Client: What stands out at this site?

Consultant: A cysteine in an exposed loop, which in this protein family carries a phosphate on its way to a sugar. The target is the PTS system maltose- and glucose-specific EIICB component from Blautia, possibly just one domain of it.

Client: The target sequence is MKNTDKNVDKTEKFDLKTPGREDDDDLEEEKNIELANDDYTAIAAKILEGCGGKENITSIDNCITRLRLEVKDITAVNDKVIKSAGVAGVIKPGKTSVQVIIGTKVQFVADAFSALCK

The starting design, a 77-residue minibinder, is SRNFKFNFGPEQLDEMERLFARVFAAGSAAEEIRVMAEIMRRQGFSEEDVAEFRAMSQQERAEVFWSAFRAFRRARQ

How do they meet?

Consultant: The binder's helices 2 and 4 cover the target's C63, I64 and T65, while its backbone around the end of helix 1 hydrogen-bonds to target R66 and R68. All structures and outcomes here are model predictions, so experiments might show something different.

Client: The starting design is our first reference. Would the variant with E to Q at position 32 bind less well?

Consultant: Yes, less well in the prediction. From helix 2, E32 lies against target C63, I64 and T65, hydrogen-bonds to the latter two and forms a salt bridge with R68. Glutamine keeps the shape but yields no reliable pose, suggesting that the charge matters.

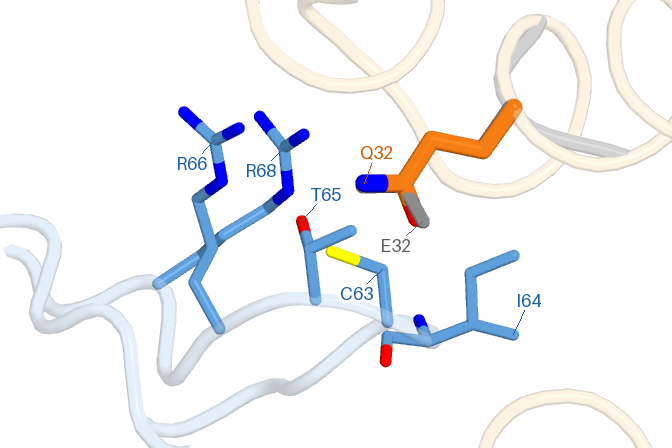
E to Q at position 32 near target I64, T65 and R68, with the old side chain gray, the new one orange and the target's residues blue. The close-ups each come from a single predicted structure, whose polar contacts are dashed; the description keeps to bonds found in a majority of the models.

Client: How does a step with E to K at position 17, E to D at 32 and R to Q at 61 look for binding?

Consultant: Poor; predicted binding deteriorates, and the binder cannot be placed with confidence. E17 in helix 1 has no steady contact to lose, while R61 in helix 4 rests on target I64. Aspartate keeps the charge at 32 but may be too short, though this step cannot single it out.

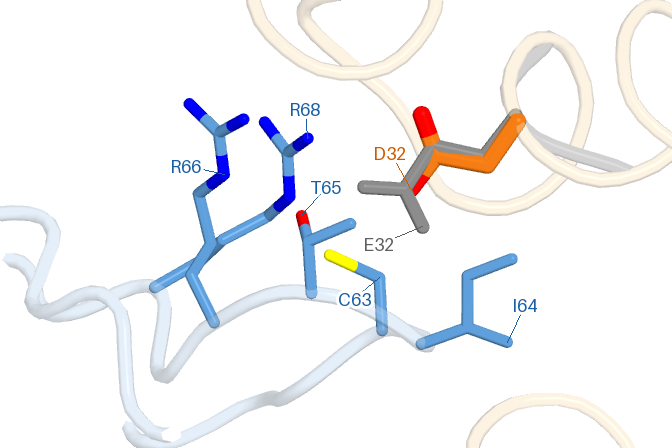
E to D at position 32 near target I64, T65 and R68.

Client: Do F to W at position 20, E to L at 32 and R to K at 76 compromise binding?

Consultant: Yes, the model says they do, and it finds no dependable pose. Binder F20 and R76 have no lasting target contact in the reference, so suspicion falls on leucine, which cannot make the hydrogen bonds or salt bridge of E32.

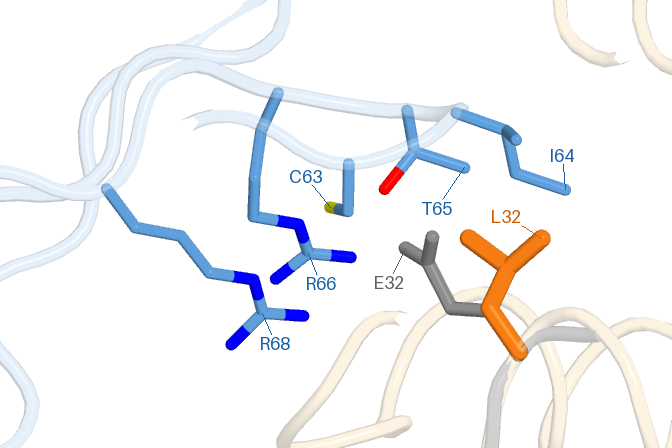
E to L at position 32 near target C63, T65 and R68.

Client: Would Q to N at position 58, F to L at 69 and A to L at 71 leave it binding any differently?

Consultant: Yes, far more strongly by prediction, and this becomes the reference. All three lie in helix 4. Q58 hydrogen-bonds to the backbone of target N62, whereas the shorter N58 bonds to the C63 backbone and to Q107. Position 69 trades target I33 for L16, and 71 stays off the interface. The pose shifts, costing binder G27 its backbone bond to target R68. The asparagine's bridging is a plausible cause, but the credit belongs to the group.

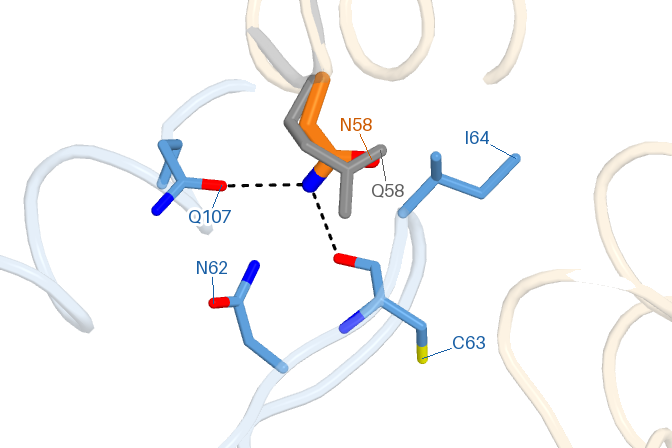
Q to N at position 58 near target N62, C63 and Q107.

Client: Would the variant with G to D at position 27, A to L at 29 and W to V at 66 bind less well?

Consultant: Yes, it is expected to bind far less well. In the binder's loop, D27 gains a backbone bond to target R68, and L29 touches I64 as well as C63. But W66 in helix 4 covers target T65, I101, G103 and T104 and bonds to the I64 and G103 backbones, while valine reaches only T104. Binder F24 and E32 also slip off T65. Losing the big ring probably outweighs the gains.

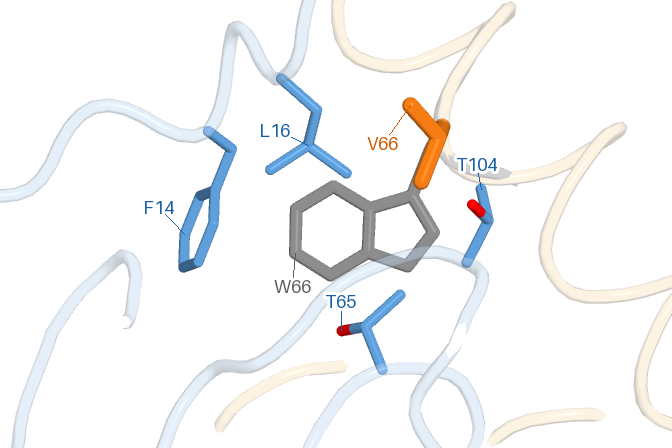
W to V at position 66 near target T65 and T104.

Client: How do S to P at position 28, L to M at 69 and R to I at 70 look?

Consultant: Very poor; computed binding falls sharply, with no trustworthy pose. In the reference, loop residue S28 grazes target R68, L69 rests on L16, and R70 in helix 4 brushes T104. Proline might distort the loop, but these light contacts don't identify a cause.

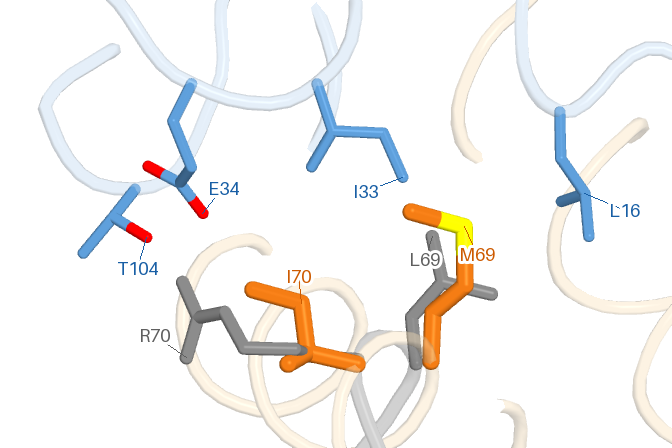
R to I at position 70 and L to M at 69, with target L16, E34 and T104.

Client: Do A to T at position 21 and F to V at 24, both in helix 1, compromise binding?

Consultant: Yes, severely, in the prediction. A21 sits against target F14, whereas threonine only skims L16. V24 keeps the backbone bond to target R66 but touches F14 instead of T65. A short, branched side chain may be unable to span this surface, though neither change is isolated.

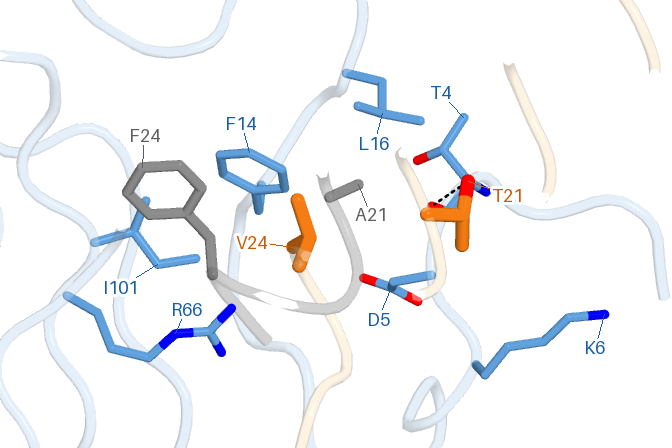
F to V at position 24 and A to T at 21, with target F14, L16 and R66.

Client: Would A to Y at position 25 leave it binding any differently?

Consultant: Yes, more weakly, as modelled. At the end of helix 1, A25 just reaches target K13. Tyrosine finds no steady partner and the pose moves, so the contacts say little about why.

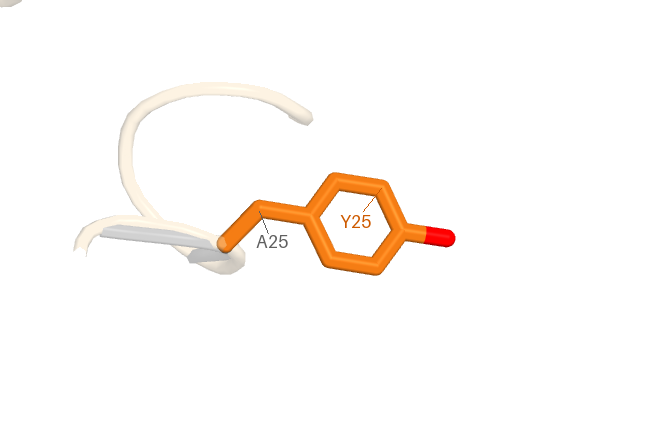
A to Y at position 25, with no target residue close enough to draw.

Client: Would the variant with A to M at position 29, F to L at 65 and R to W at 73 bind less well?

Consultant: Yes, less well by prediction. M29 spreads from target C63 onto N62 and I64. In helix 4, L65 still covers target I64 and T65, and W73 lies on T18 where arginine grazed K17. However, binder F24 leaves target T65, E32 loses its bond to T65, and A26 loses its bond to R68. The added packing may come at the expense of those anchors.

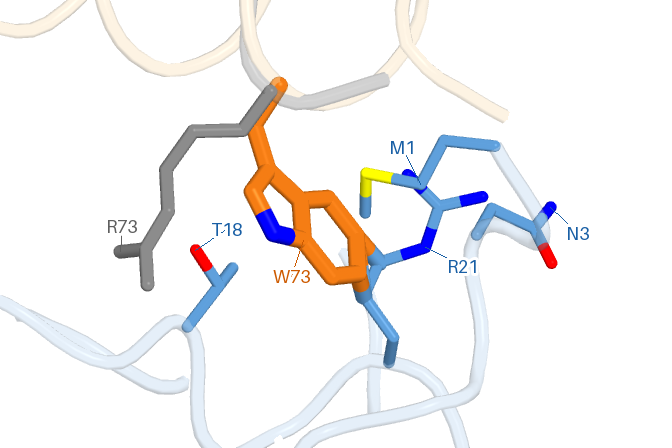
R to W at position 73 near target T18 and R21.

Client: How does W to R at position 66 look?

Consultant: Very poor; predicted binding drops steeply and no convincing pose emerges. This lone change shows the tryptophan's worth. Arginine is long and can donate hydrogen bonds, but like valine it lacks the broad ring that seems to suit the surface between target T65 and T104.

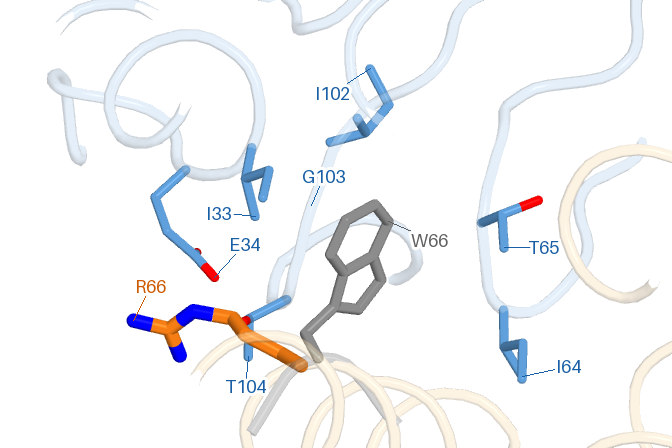
W to R at position 66 near target T65, G103 and T104.

Client: Does A to Q at position 29 compromise binding?

Consultant: No, it is predicted to roughly match the reference, which stays. Glutamine rests on target C63 as alanine does, so its extra length seems to add nothing. Binder N58 loses its bond to the C63 backbone, apparently at little cost.

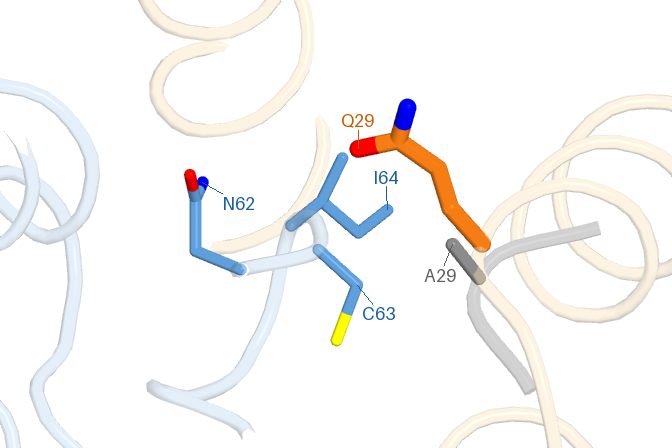
A to Q at position 29 near target N62, C63 and I64.

Client: Would G to K at position 9, V to L at 64 and L to Y at 69 make any difference?

Consultant: Yes, computed binding is weaker. Positions 9, in a loop, and 64, in helix 4, have no steady target contact before or after. Tyrosine gives up leucine's hydrophobic contact with target L16, which may account for the loss.

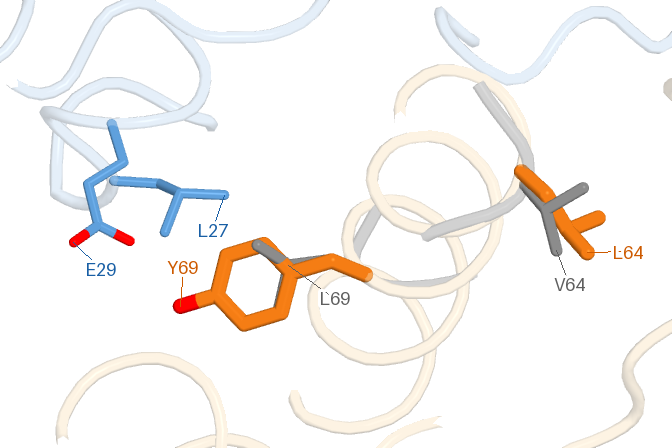
L to Y at position 69 and V to L at 64, with target L27 and E29.

Client: Would the variant with A to M at position 25 and A to L at 26 bind less well?

Consultant: Yes, the model has it binding less well. Neither larger residue holds on to the target. The loop backbone at 26 loses its bond to target R68, although binder G27 picks one up and V23 bonds to R66. Bulk here may disturb how the backbone meets those arginines.

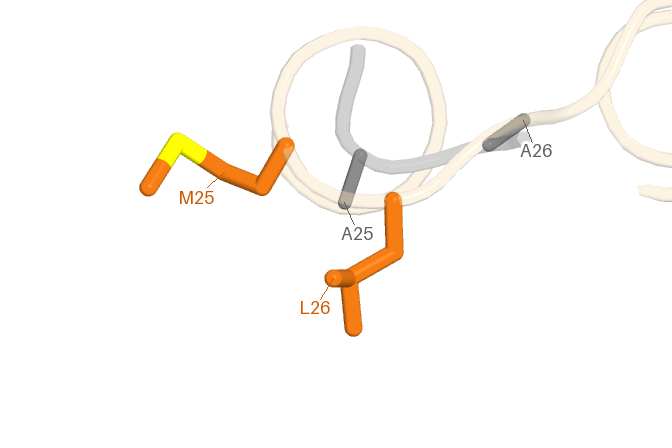
A to L at position 26 and A to M at 25, with no target residue close enough to draw.

Client: How does E to K at position 52 look?

Consultant: Promising: predicted binding improves, and K52 joins the reference. Neither side chain, out on helix 3, has a steady target contact. The pose adjusts and binder R73 gains contact with target D15. A more positive binder might suit the target's acidic stretches, but the contacts don't establish that.

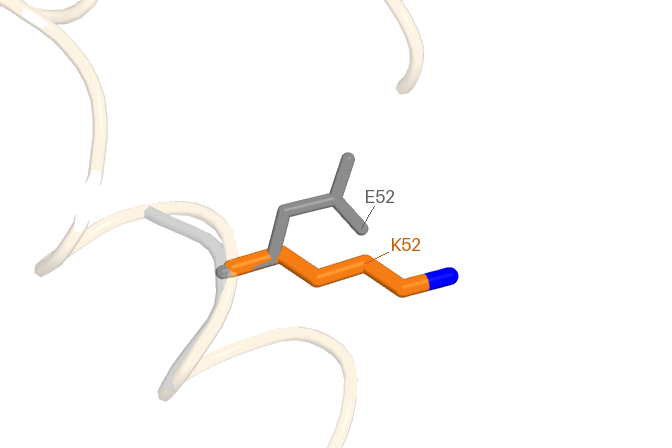
E to K at position 52, with no target residue close enough to draw.

Client: Do G to A at position 44 and N to D at 58 compromise binding?

Consultant: Yes, heavily, according to the model, which settles on no clear pose. G44 is in a loop off the interface. Aspartate lacks the amide hydrogens that N58 may use in bonding to target C63 and Q107, and it adds a charge. Alanine could also strain the loop, so the cause stays open.

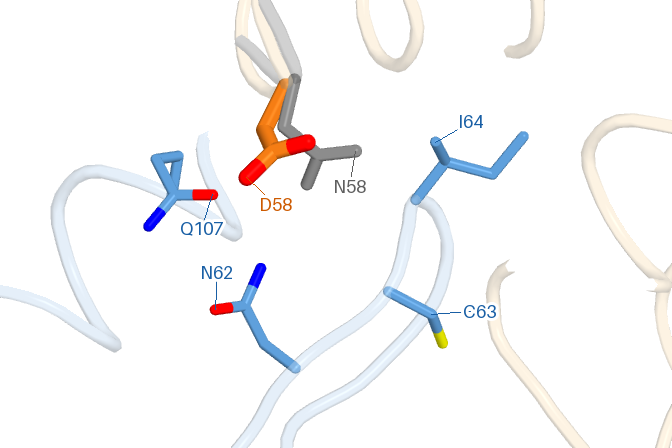
N to D at position 58 near target C63 and Q107.

Client: Would E to Q at position 32 with L to I at 69 leave it binding any differently?

Consultant: Yes, far more weakly by prediction, with the placement uncertain. L69 only brushes target F14 in this reference, whereas E32 holds I64, T65 and R68. Since glutamine already hurts on its own, the lost charge is the likelier cause.

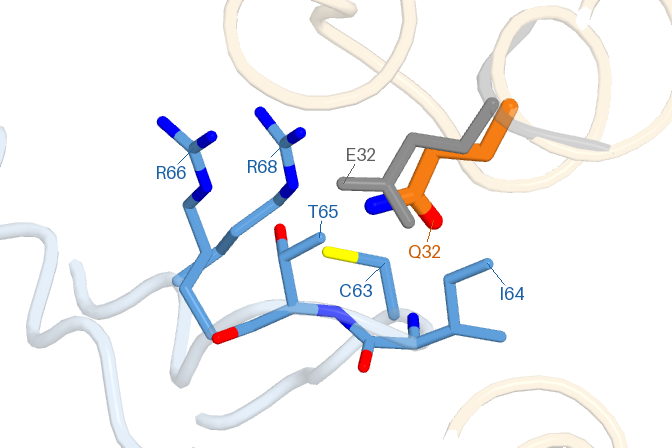
E to Q at position 32 near target I64, T65 and R68.

Client: Would the variant with F to M at position 24 and Q to S at 43 bind less well?

Consultant: No, it is expected to bind better, and it becomes the reference. M24 keeps the contact with target T65 and the backbone bond to R66, and adds F14 and I101. Binder F20 and L69 settle on target L16 and F14 respectively, while R73 trades its D15 contact for a bond to the L16 backbone. Position 43 in helix 2 stays clear of the target. Long, flexible methionine plausibly fits where valine falls short, though serine may contribute.

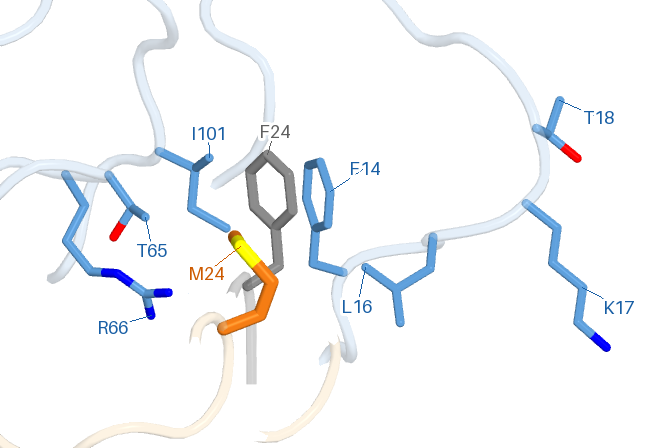
F to M at position 24 near target F14, T65 and I101.

Client: How do A to H at position 21 and R to T at 70 look?

Consultant: Very poor; modelled binding deteriorates greatly. H21 presses on target L16, which alanine only grazes, and T70 hydrogen-bonds to D23, which arginine merely brushes. Binder L69 moves from target F14 to L16. These contacts don't explain so large a loss.

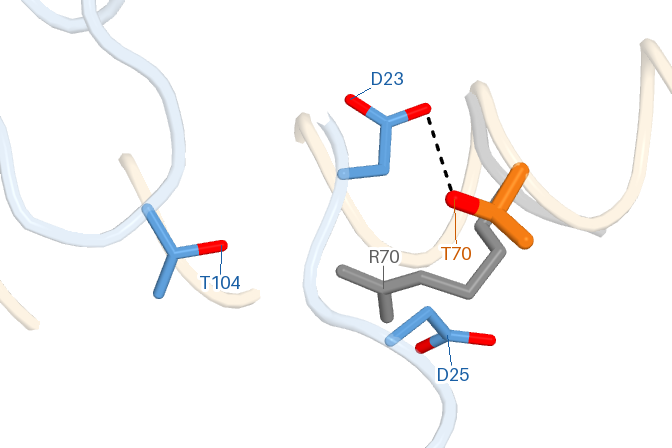
R to T at position 70 near target D23, D25 and T104.

Client: Does A to R at position 29 compromise binding?

Consultant: Yes, in the prediction it does. Arginine stays on target C63 and bonds to the N62 backbone, but binder I33 loses contact with target I64. As glutamine is tolerated, the trouble may be arginine's charge or greater reach.

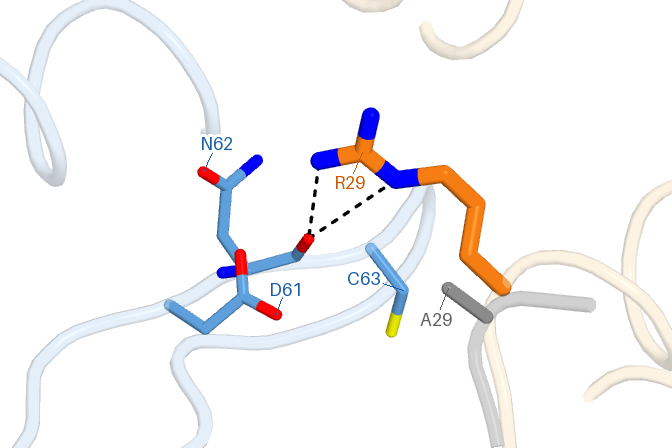
A to R at position 29 near target D61, N62 and C63.

Client: Which design comes out best overall?

Consultant: The one carrying M24, S43, K52, N58, L69 and L71. It has a confidently modelled interface and is predicted to bind far better than the start. Its sequence is SRNFKFNFGPEQLDEMERLFARVMAAGSAAEEIRVMAEIMRRSGFSEEDVAKFRAMSNQERAEVFWSALRLFRRARQ

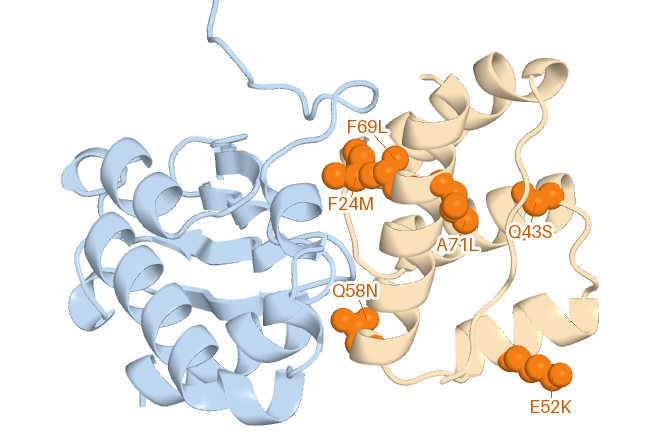
The whole final complex, with the target pale blue, the binder pale orange and the side chains that differ from the start as orange spheres.

Client: So what does this target want from a binder?

Consultant: The predictions favor two anchors around the target's C63 to T65 loop: glutamate at 32, paired with target R68, and tryptophan at 66, lying across T65, I101, G103 and T104. Every variant replacing either fares worse. Binder A62 and F65 add nonpolar cover for target I64, and Q59 meets T104, Q107 and F108.

With less certainty, since they arrive alongside other changes, the predictions favor a short neutral amide at 58, a long flexible hydrophobic residue at 24 and leucine at 69 beside target F14. Lysine at 52 helps indirectly, and R73 ends up paired with target E22 and D23. Small residues look safest at 21, 25, 26 and 29. Avoid arginine at 29, and be wary of extra contacts that pull the binder away from target I64 and T65.